# Mutations in a minibinder against the Rho-GAP domain of gacZ

The starting design was a 66-residue, three-helix minibinder set against a largely helical surface on the Rho-GAP domain of gacZ, a Rho GTPase-activating protein from Dictyostelium discoideum. Nothing was measured: all structures and outcomes were computed.

Target sequence: IPLEEAVKKSATLHPLIPDVIYKSIEYIREKGIQEEGIFRLSGSANAITLLKNEFDRGVNVDLYQQLDQHVVSGILKLYLRQIPETLFTQDFGEELEELRVGGNSSDAISKRIAGSIILLQRLPESNRCILHYLCNLLNAISFEPSTKMGTVNLAIVFAPTLGVSVEVMTCLISYYDEIFGIQTYNYNS

Starting binder sequence: SEEEKKAANQKKAQVIVENPDVFELYRISVRLEKEAKVQGNQGALKQAEEYRKQFKKKLDEKLAEQ

The two are predicted to dock like this:
Amino acid sequence: IPLEEAVKKSATLHPLIPDVIYKSIEYIREKGIQEEGIFRLSGSANAITLLKNEFDRGVNVDLYQQLDQHVVSGILKLYLRQIPETLFTQDFGEELEELRVGGNSSDAISKRIAGSIILLQRLPESNRCILHYLCNLLNAISFEPSTKMGTVNLAIVFAPTLGVSVEVMTCLISYYDEIFGIQTYNYNS
Amino acid sequence: SEEEKKAANQKKAQVIVENPDVFELYRISVRLEKEAKVQGNQGALKQAEEYRKQFKKKLDEKLAEQ
Repeated sequence: IPLEEAVKKSATLHPLIPDVIYKSIEYIREKGIQEEGIFRLSGSANAITLLKNEFDRGVNVDLYQQLDQHVVSGILKLYLRQIPETLFTQDFGEELEELRVGGNSSDAISKRIAGSIILLQRLPESNRCILHYLCNLLNAISFEPSTKMGTVNLAIVFAPTLGVSVEVMTCLISYYDEIFGIQTYNYNS
Repeated sequence: SEEEKKAANQKKAQVIVENPDVFELYRISVRLEKEAKVQGNQGALKQAEEYRKQFKKKLDEKLAEQ
């Protein structure tokens, strides 16, 4: 279902984030932050499907009963992939392509950071909030050596999940503090 | 209002893109703050705060021009 509808129906813990996303991120932050291969390895497809269906039916799912962190990361990825327009919506294809180009020069990276800030401000509030919350987790995971999931590895996973380039996804994760810190400043001023 | 906040944030973001020298003050403050926290360096944290104040001042000046 569309993200706006999902927020209205299931955002009981954070007003802008559907509970399946919120609960999955909090579970992974607490239980999966040191798990080798988190987001890269797959949990049981059957377990992922069953738990996602319970969320879709409005069941109050207790993820802390789940012992396999890869099932929870799988639910999060599946749900994000199934959002009809993706978190970046379909309106920004040309802007996202402009952010992708230029390689890894310092100039290209600086433009990508600044352009990402602009693009995020143009997104609906829930989309921006979910990206902020997700990238906070991904950035934290990238600093945990036990996961063996650096920024590029996480970007390779989440680029197709969110419908963006690896370059843009890497930028959002690597420069999380710069990109999302400015938005916190703007909201507080 | 939400629409006023969105417009104000978009205007701030546009000024940042158009003024990379102003944005660099912010980026320096973020990088210095992160490094200073890892090292426990209170002097560097204070310096990061000064860069953030300069950024806010210059951003406000650019917003006032437009």

On binder helix 1, A13, I16 and V17 covered target A114, I118 and I182. On helix 2, F23 lay against target I113, A114 and I117, Y26 hydrogen-bonded to the target backbone, and R27, R31 and K34 formed salt bridges with target E178 or D177. On helix 3, F55 and K56 met target Y185. Each round mutated the best design so far, called the reference.

## Round 1: A13S, Y26Q and R27M

With A13S, Y26Q and R27M, the binder was predicted to be looser than the reference, and it could not be placed reliably. Previously, A13 had touched target I118, Y26 had hydrogen-bonded to the backbone of target E178 and I182, and R27 had paired with E178. Any of these substitutions could have been responsible.

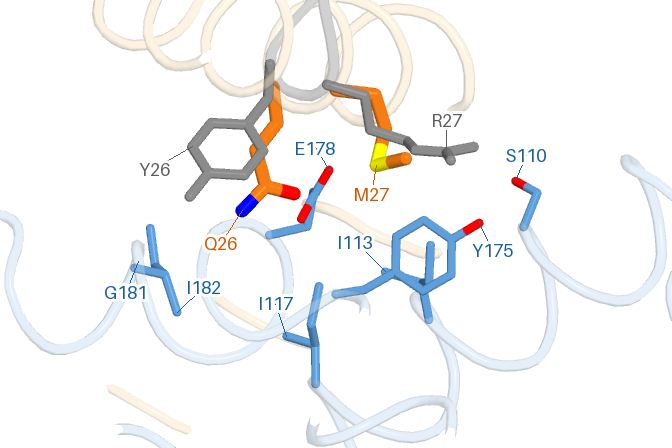
Y26Q and R27M near target I113, E178 and I182, with old side chains gray, new ones orange and target residues blue. Throughout, dashed lines are the polar contacts of just the one model drawn; the text counts only contacts that most of the models share.

## Round 2: A13M

A13M improved predicted binding and became the reference. Alanine had reached only target I118, whereas methionine lay against I117, Q121, I182 and Q183. Its long, flexible side chain probably covered more of this largely nonpolar patch. Binder Y26 also exchanged its backbone hydrogen bond to target E178 for one to G181.

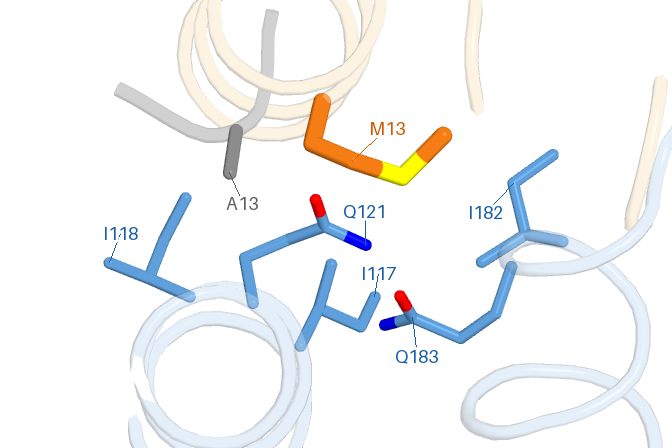
A13M with target I117, I118, Q121, I182 and Q183.

## Round 3: V17N

For V17N, computed binding strength shrank. Valine had nestled against target A114, I117 and I118, but asparagine only grazed A114 and I118. A polar amide was probably a poor match for side chains that offered it no hydrogen bonds.

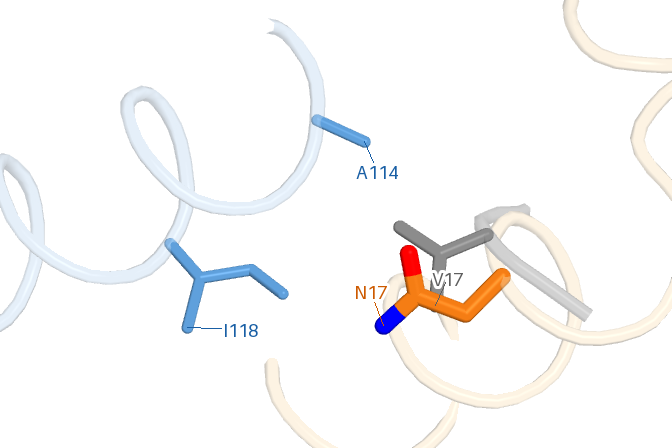
V17N with target A114 and I118, the old binder superposed on the new pose.

## Round 4: V17I

The affinity of V17I was estimated to be lower than that of the reference. Isoleucine kept target A114 and I118 but lost I117, and the salt bridge from binder R27 to target E178 disappeared. Since isoleucine is also nonpolar, the site apparently selected for size as well.

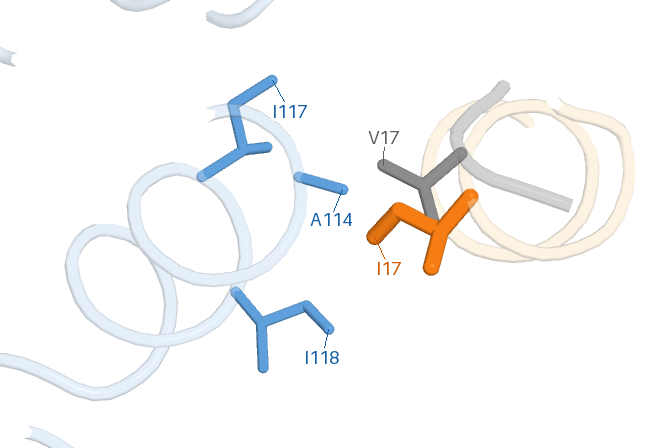
V17I with target A114, I117 and I118.

## Round 5: F55Y

F55Y gave a looser binder in the prediction. Tyrosine retained the packing against target I182 and Y185 and added a hydrogen bond to N186, while binder helix 1 gained contacts with target N186 and Y187. However, binder V17 lost target I117 and R27 lost its salt bridge, which may have outweighed those gains.

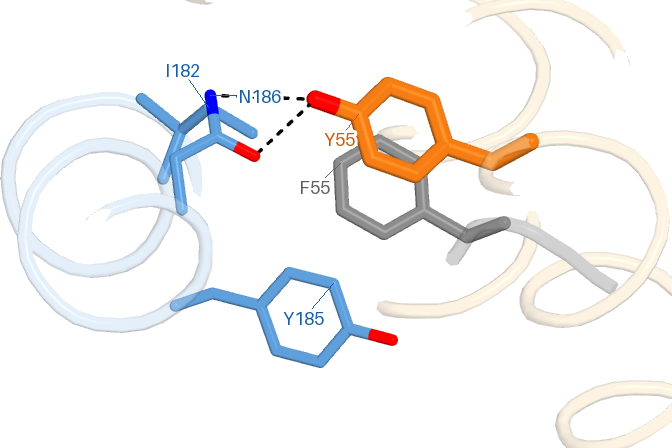
F55Y with target I182, Y185 and N186.

## Round 6: M13K and F23N

Under M13K and F23N, modelled binding deteriorated sharply, leaving no dependable pose. Both original residues had packed against target I117, with M13 also covering I182 and F23 covering I113. Charged and polar replacements plausibly undermined this hydrophobic contact, although their effects were not separated.

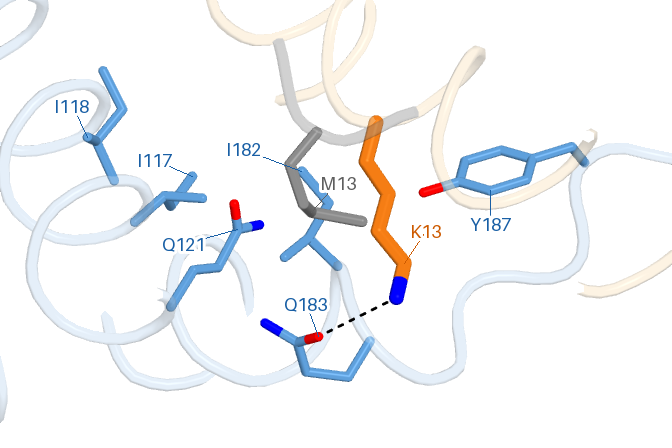
M13K with target I117, I118, Q121, I182 and Q183.

## Round 7: E4A and K34H

With E4A and K34H, predicted binding strength grew, and both were carried forward. Position 4 had no persistent target contact before or after. Histidine gave up the lysine's salt bridge to target D177 and only brushed D177 and F143. Elsewhere, binder Q10 gained a hydrogen bond to target Q183, while R27 lost E178. These contacts did not readily explain the improvement.

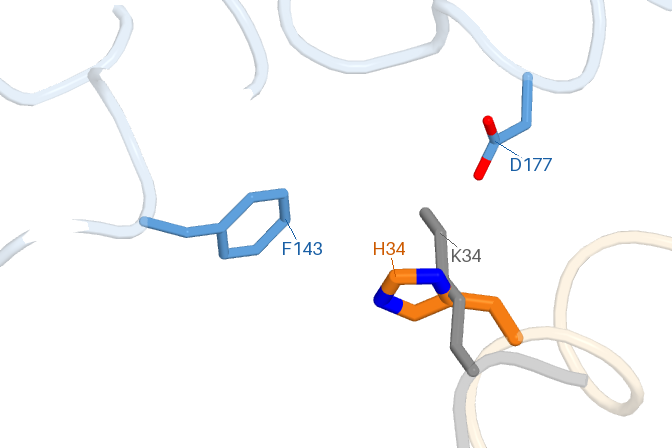
K34H with target F143 and D177.

## Round 8: Q10S, S29I and R31Y

Affinity after Q10S, S29I and R31Y was estimated to fall below that of the reference. S10 lost the hydrogen bond to target Q183, Y31 lost the salt bridge to target E178, and I29, like serine, scarcely reached target Y185. The missing polar interactions were a plausible cause, but no mutation was isolated.

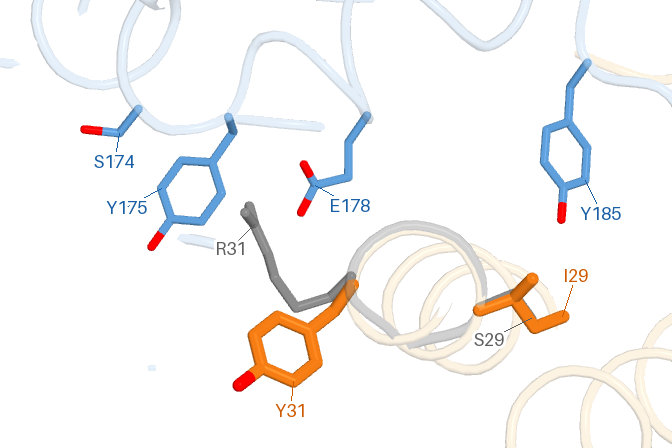
R31Y and S29I with target S174, Y175, E178 and Y185.

## Round 9: N9Q

N9Q was predicted to bind about as tightly as the reference and was not retained. Both amides only skimmed target Q183. Binder Q10 lost its hydrogen bond to that residue, suggesting that the bond contributed little.

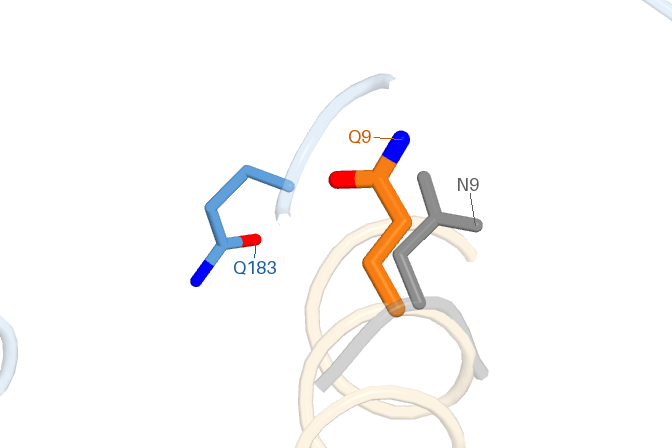
N9Q with target Q183.

## Round 10: F23P and R27L

After F23P and R27L, computed binding deteriorated greatly, and no trustworthy pose emerged. F23 had covered target I113, A114 and I117, and R27 had rested on I113. Proline removed the aromatic ring and may have distorted helix 2, though a contribution from leucine could not be excluded.

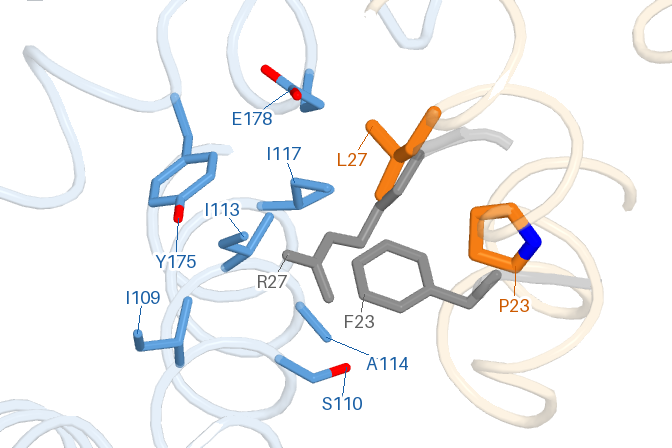
R27L and F23P near target I113, A114, I117 and E178, the variant superposed on the earlier pose.

## Round 11: V30Y

For V30Y, predicted binding strength shrank substantially. Valine had fitted against target D177, E178 and Y185. Tyrosine lost E178 and hydrogen-bonded to the backbone of G181, while neighbouring binder E33 lost its packing and hydrogen bond with Y185. The ring was probably too bulky for this position.

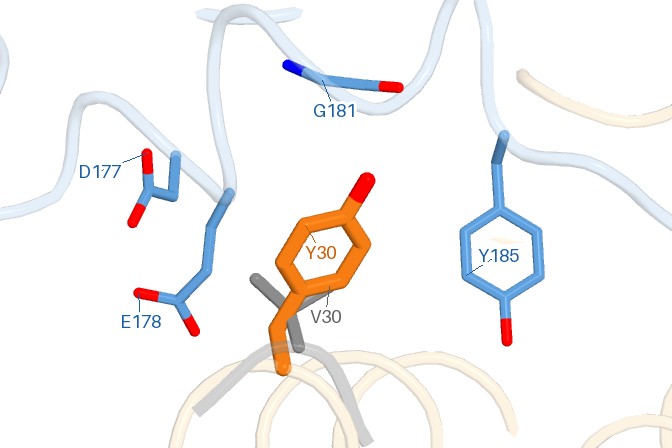
V30Y with target D177, E178, G181 and Y185.

## Round 12: V17K and E33H

The affinity of the variant with V17K and E33H was estimated to be far below that of the reference. K17 kept target I118 but lost I117, as earlier replacements of this valine had. H33 lost the glutamate's packing and hydrogen bond with target Y185. Either a charge on the hydrophobic patch or the weakened hold on Y185 could have contributed.

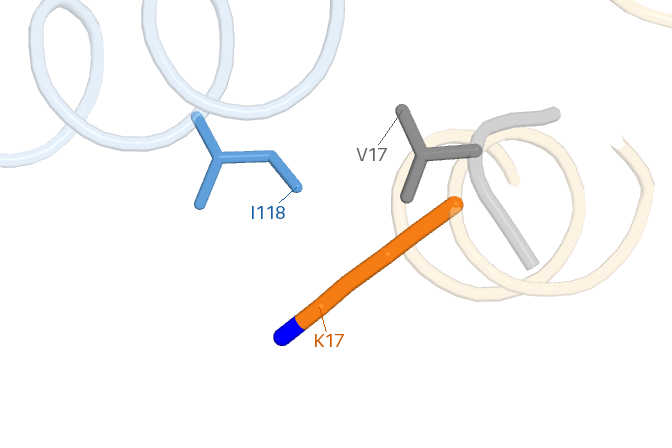
V17K with target I118, the old binder superposed on the new pose.

## Round 13: M13A, S29T and H34K

Together, M13A, S29T and H34K gave a binder predicted to be tighter, which became the reference. A13 kept target I182 but relinquished I117 and Q121, and T29 remained at the fringe of target Y185. K34 restored the salt bridge to target D177 and packed against F143, while binder N9 gained a hydrogen bond to the backbone of target Q183. These gains may have offset the smaller residue at position 13, but no single mutation could be credited.

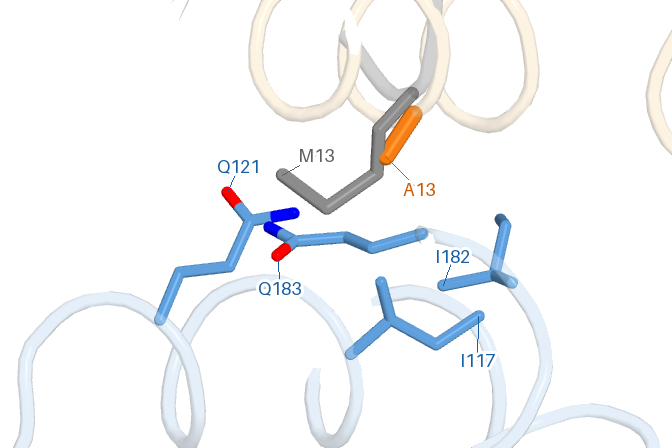
M13A with target I117, Q121, I182 and Q183.

## Round 14: Y26L and F55Y

With Y26L and F55Y, modelled binding deteriorated markedly and the pose shifted. Y26 had hydrogen-bonded to the backbone of target E178 and I182 and packed against both and Y185, whereas leucine hardly touched E178. Y55 lost target Y185 and Y187, only grazing I182. F55Y alone had been less damaging in an earlier background, so losing Y26 probably added to the cost.

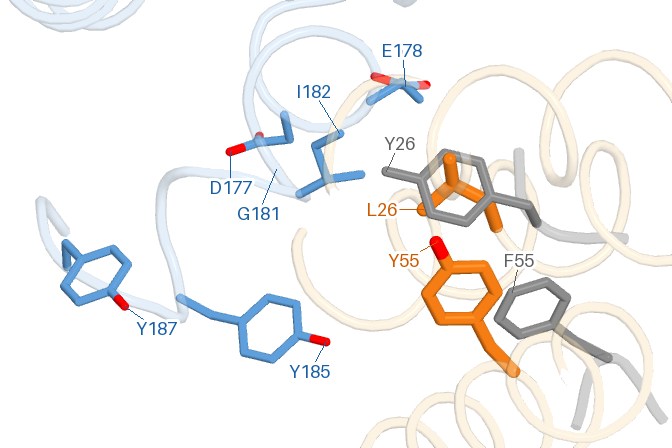
Y26L and F55Y with target E178, I182, Y185 and Y187.

## Round 15: V30Y

When V30Y was applied to the updated reference, predicted binding strength again shrank greatly. This time tyrosine kept the valine's contacts with target D177, E178 and Y185 and added a hydrogen bond to the D177 backbone. Binder K6 and R27 also gained salt bridges. The contacts did not explain the decline, although excess bulk remained a possibility.

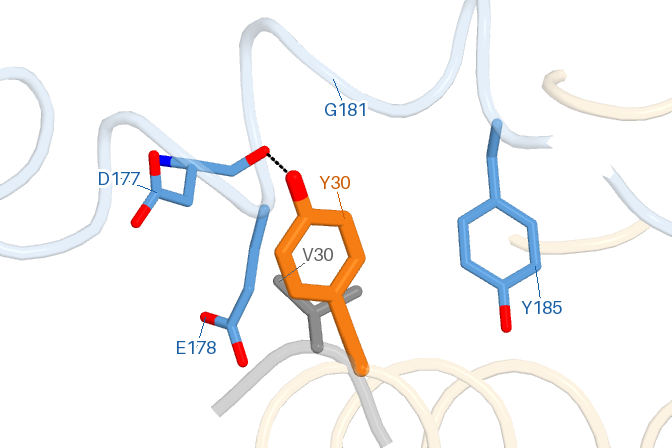
V30Y with target D177, E178, G181 and Y185.

## The resulting design

The best design came from round 13. It had a confidently modelled interface and was predicted to bind far better than the start.

Final binder sequence: SEEAKKAANQKKAQVIVENPDVFELYRITVRLEKEAKVQGNQGALKQAEEYRKQFKKKLDEKLAEQ

Because positions 13 and 34 had reverted, only E4A and S29T distinguished it from the starting design. Neither made substantial target contact, so any benefit was presumably indirect, perhaps through helix stability or positioning.

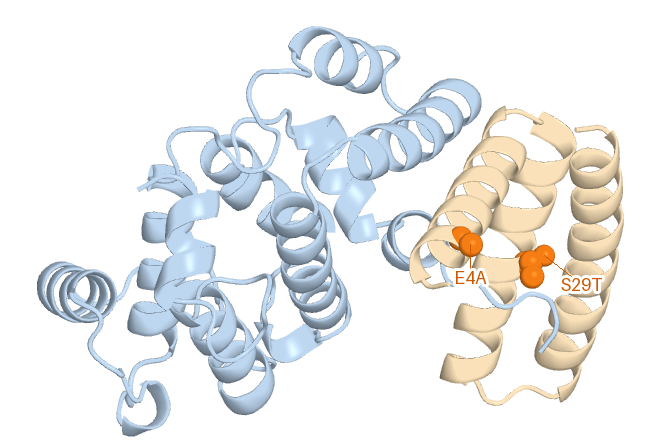
The final complex, with the target pale blue, the binder pale orange and side chains differing from the start as orange spheres.

## What the predictions favored

The predictions favored nonpolar cover for target I113, A114, I117, I118 and I182, supplied by binder F23, V17, I16 and either alanine or methionine at position 13. Valine outperformed both asparagine and isoleucine at position 17. Near target E178 and Y185, the preferred arrangement was Y26, combining ring packing with backbone hydrogen bonds, beside a compact V30. Binder E33 hydrogen-bonded to target Y185, and phenylalanine was preferred to tyrosine at position 55, against target Y185 and Y187. Basic R31 and K34 complemented target E178 and D177, although an improved variant lacked K34. The evidence for binder positions 23, 26, 31 and 33 came only from combined mutations, and position 16 was never varied.

The predictions disfavored polar or charged residues on the hydrophobic patch, tyrosine at position 30, and combinations that removed F23 or Y26. Extra hydrogen bonds or salt bridges did not by themselves ensure better predicted binding.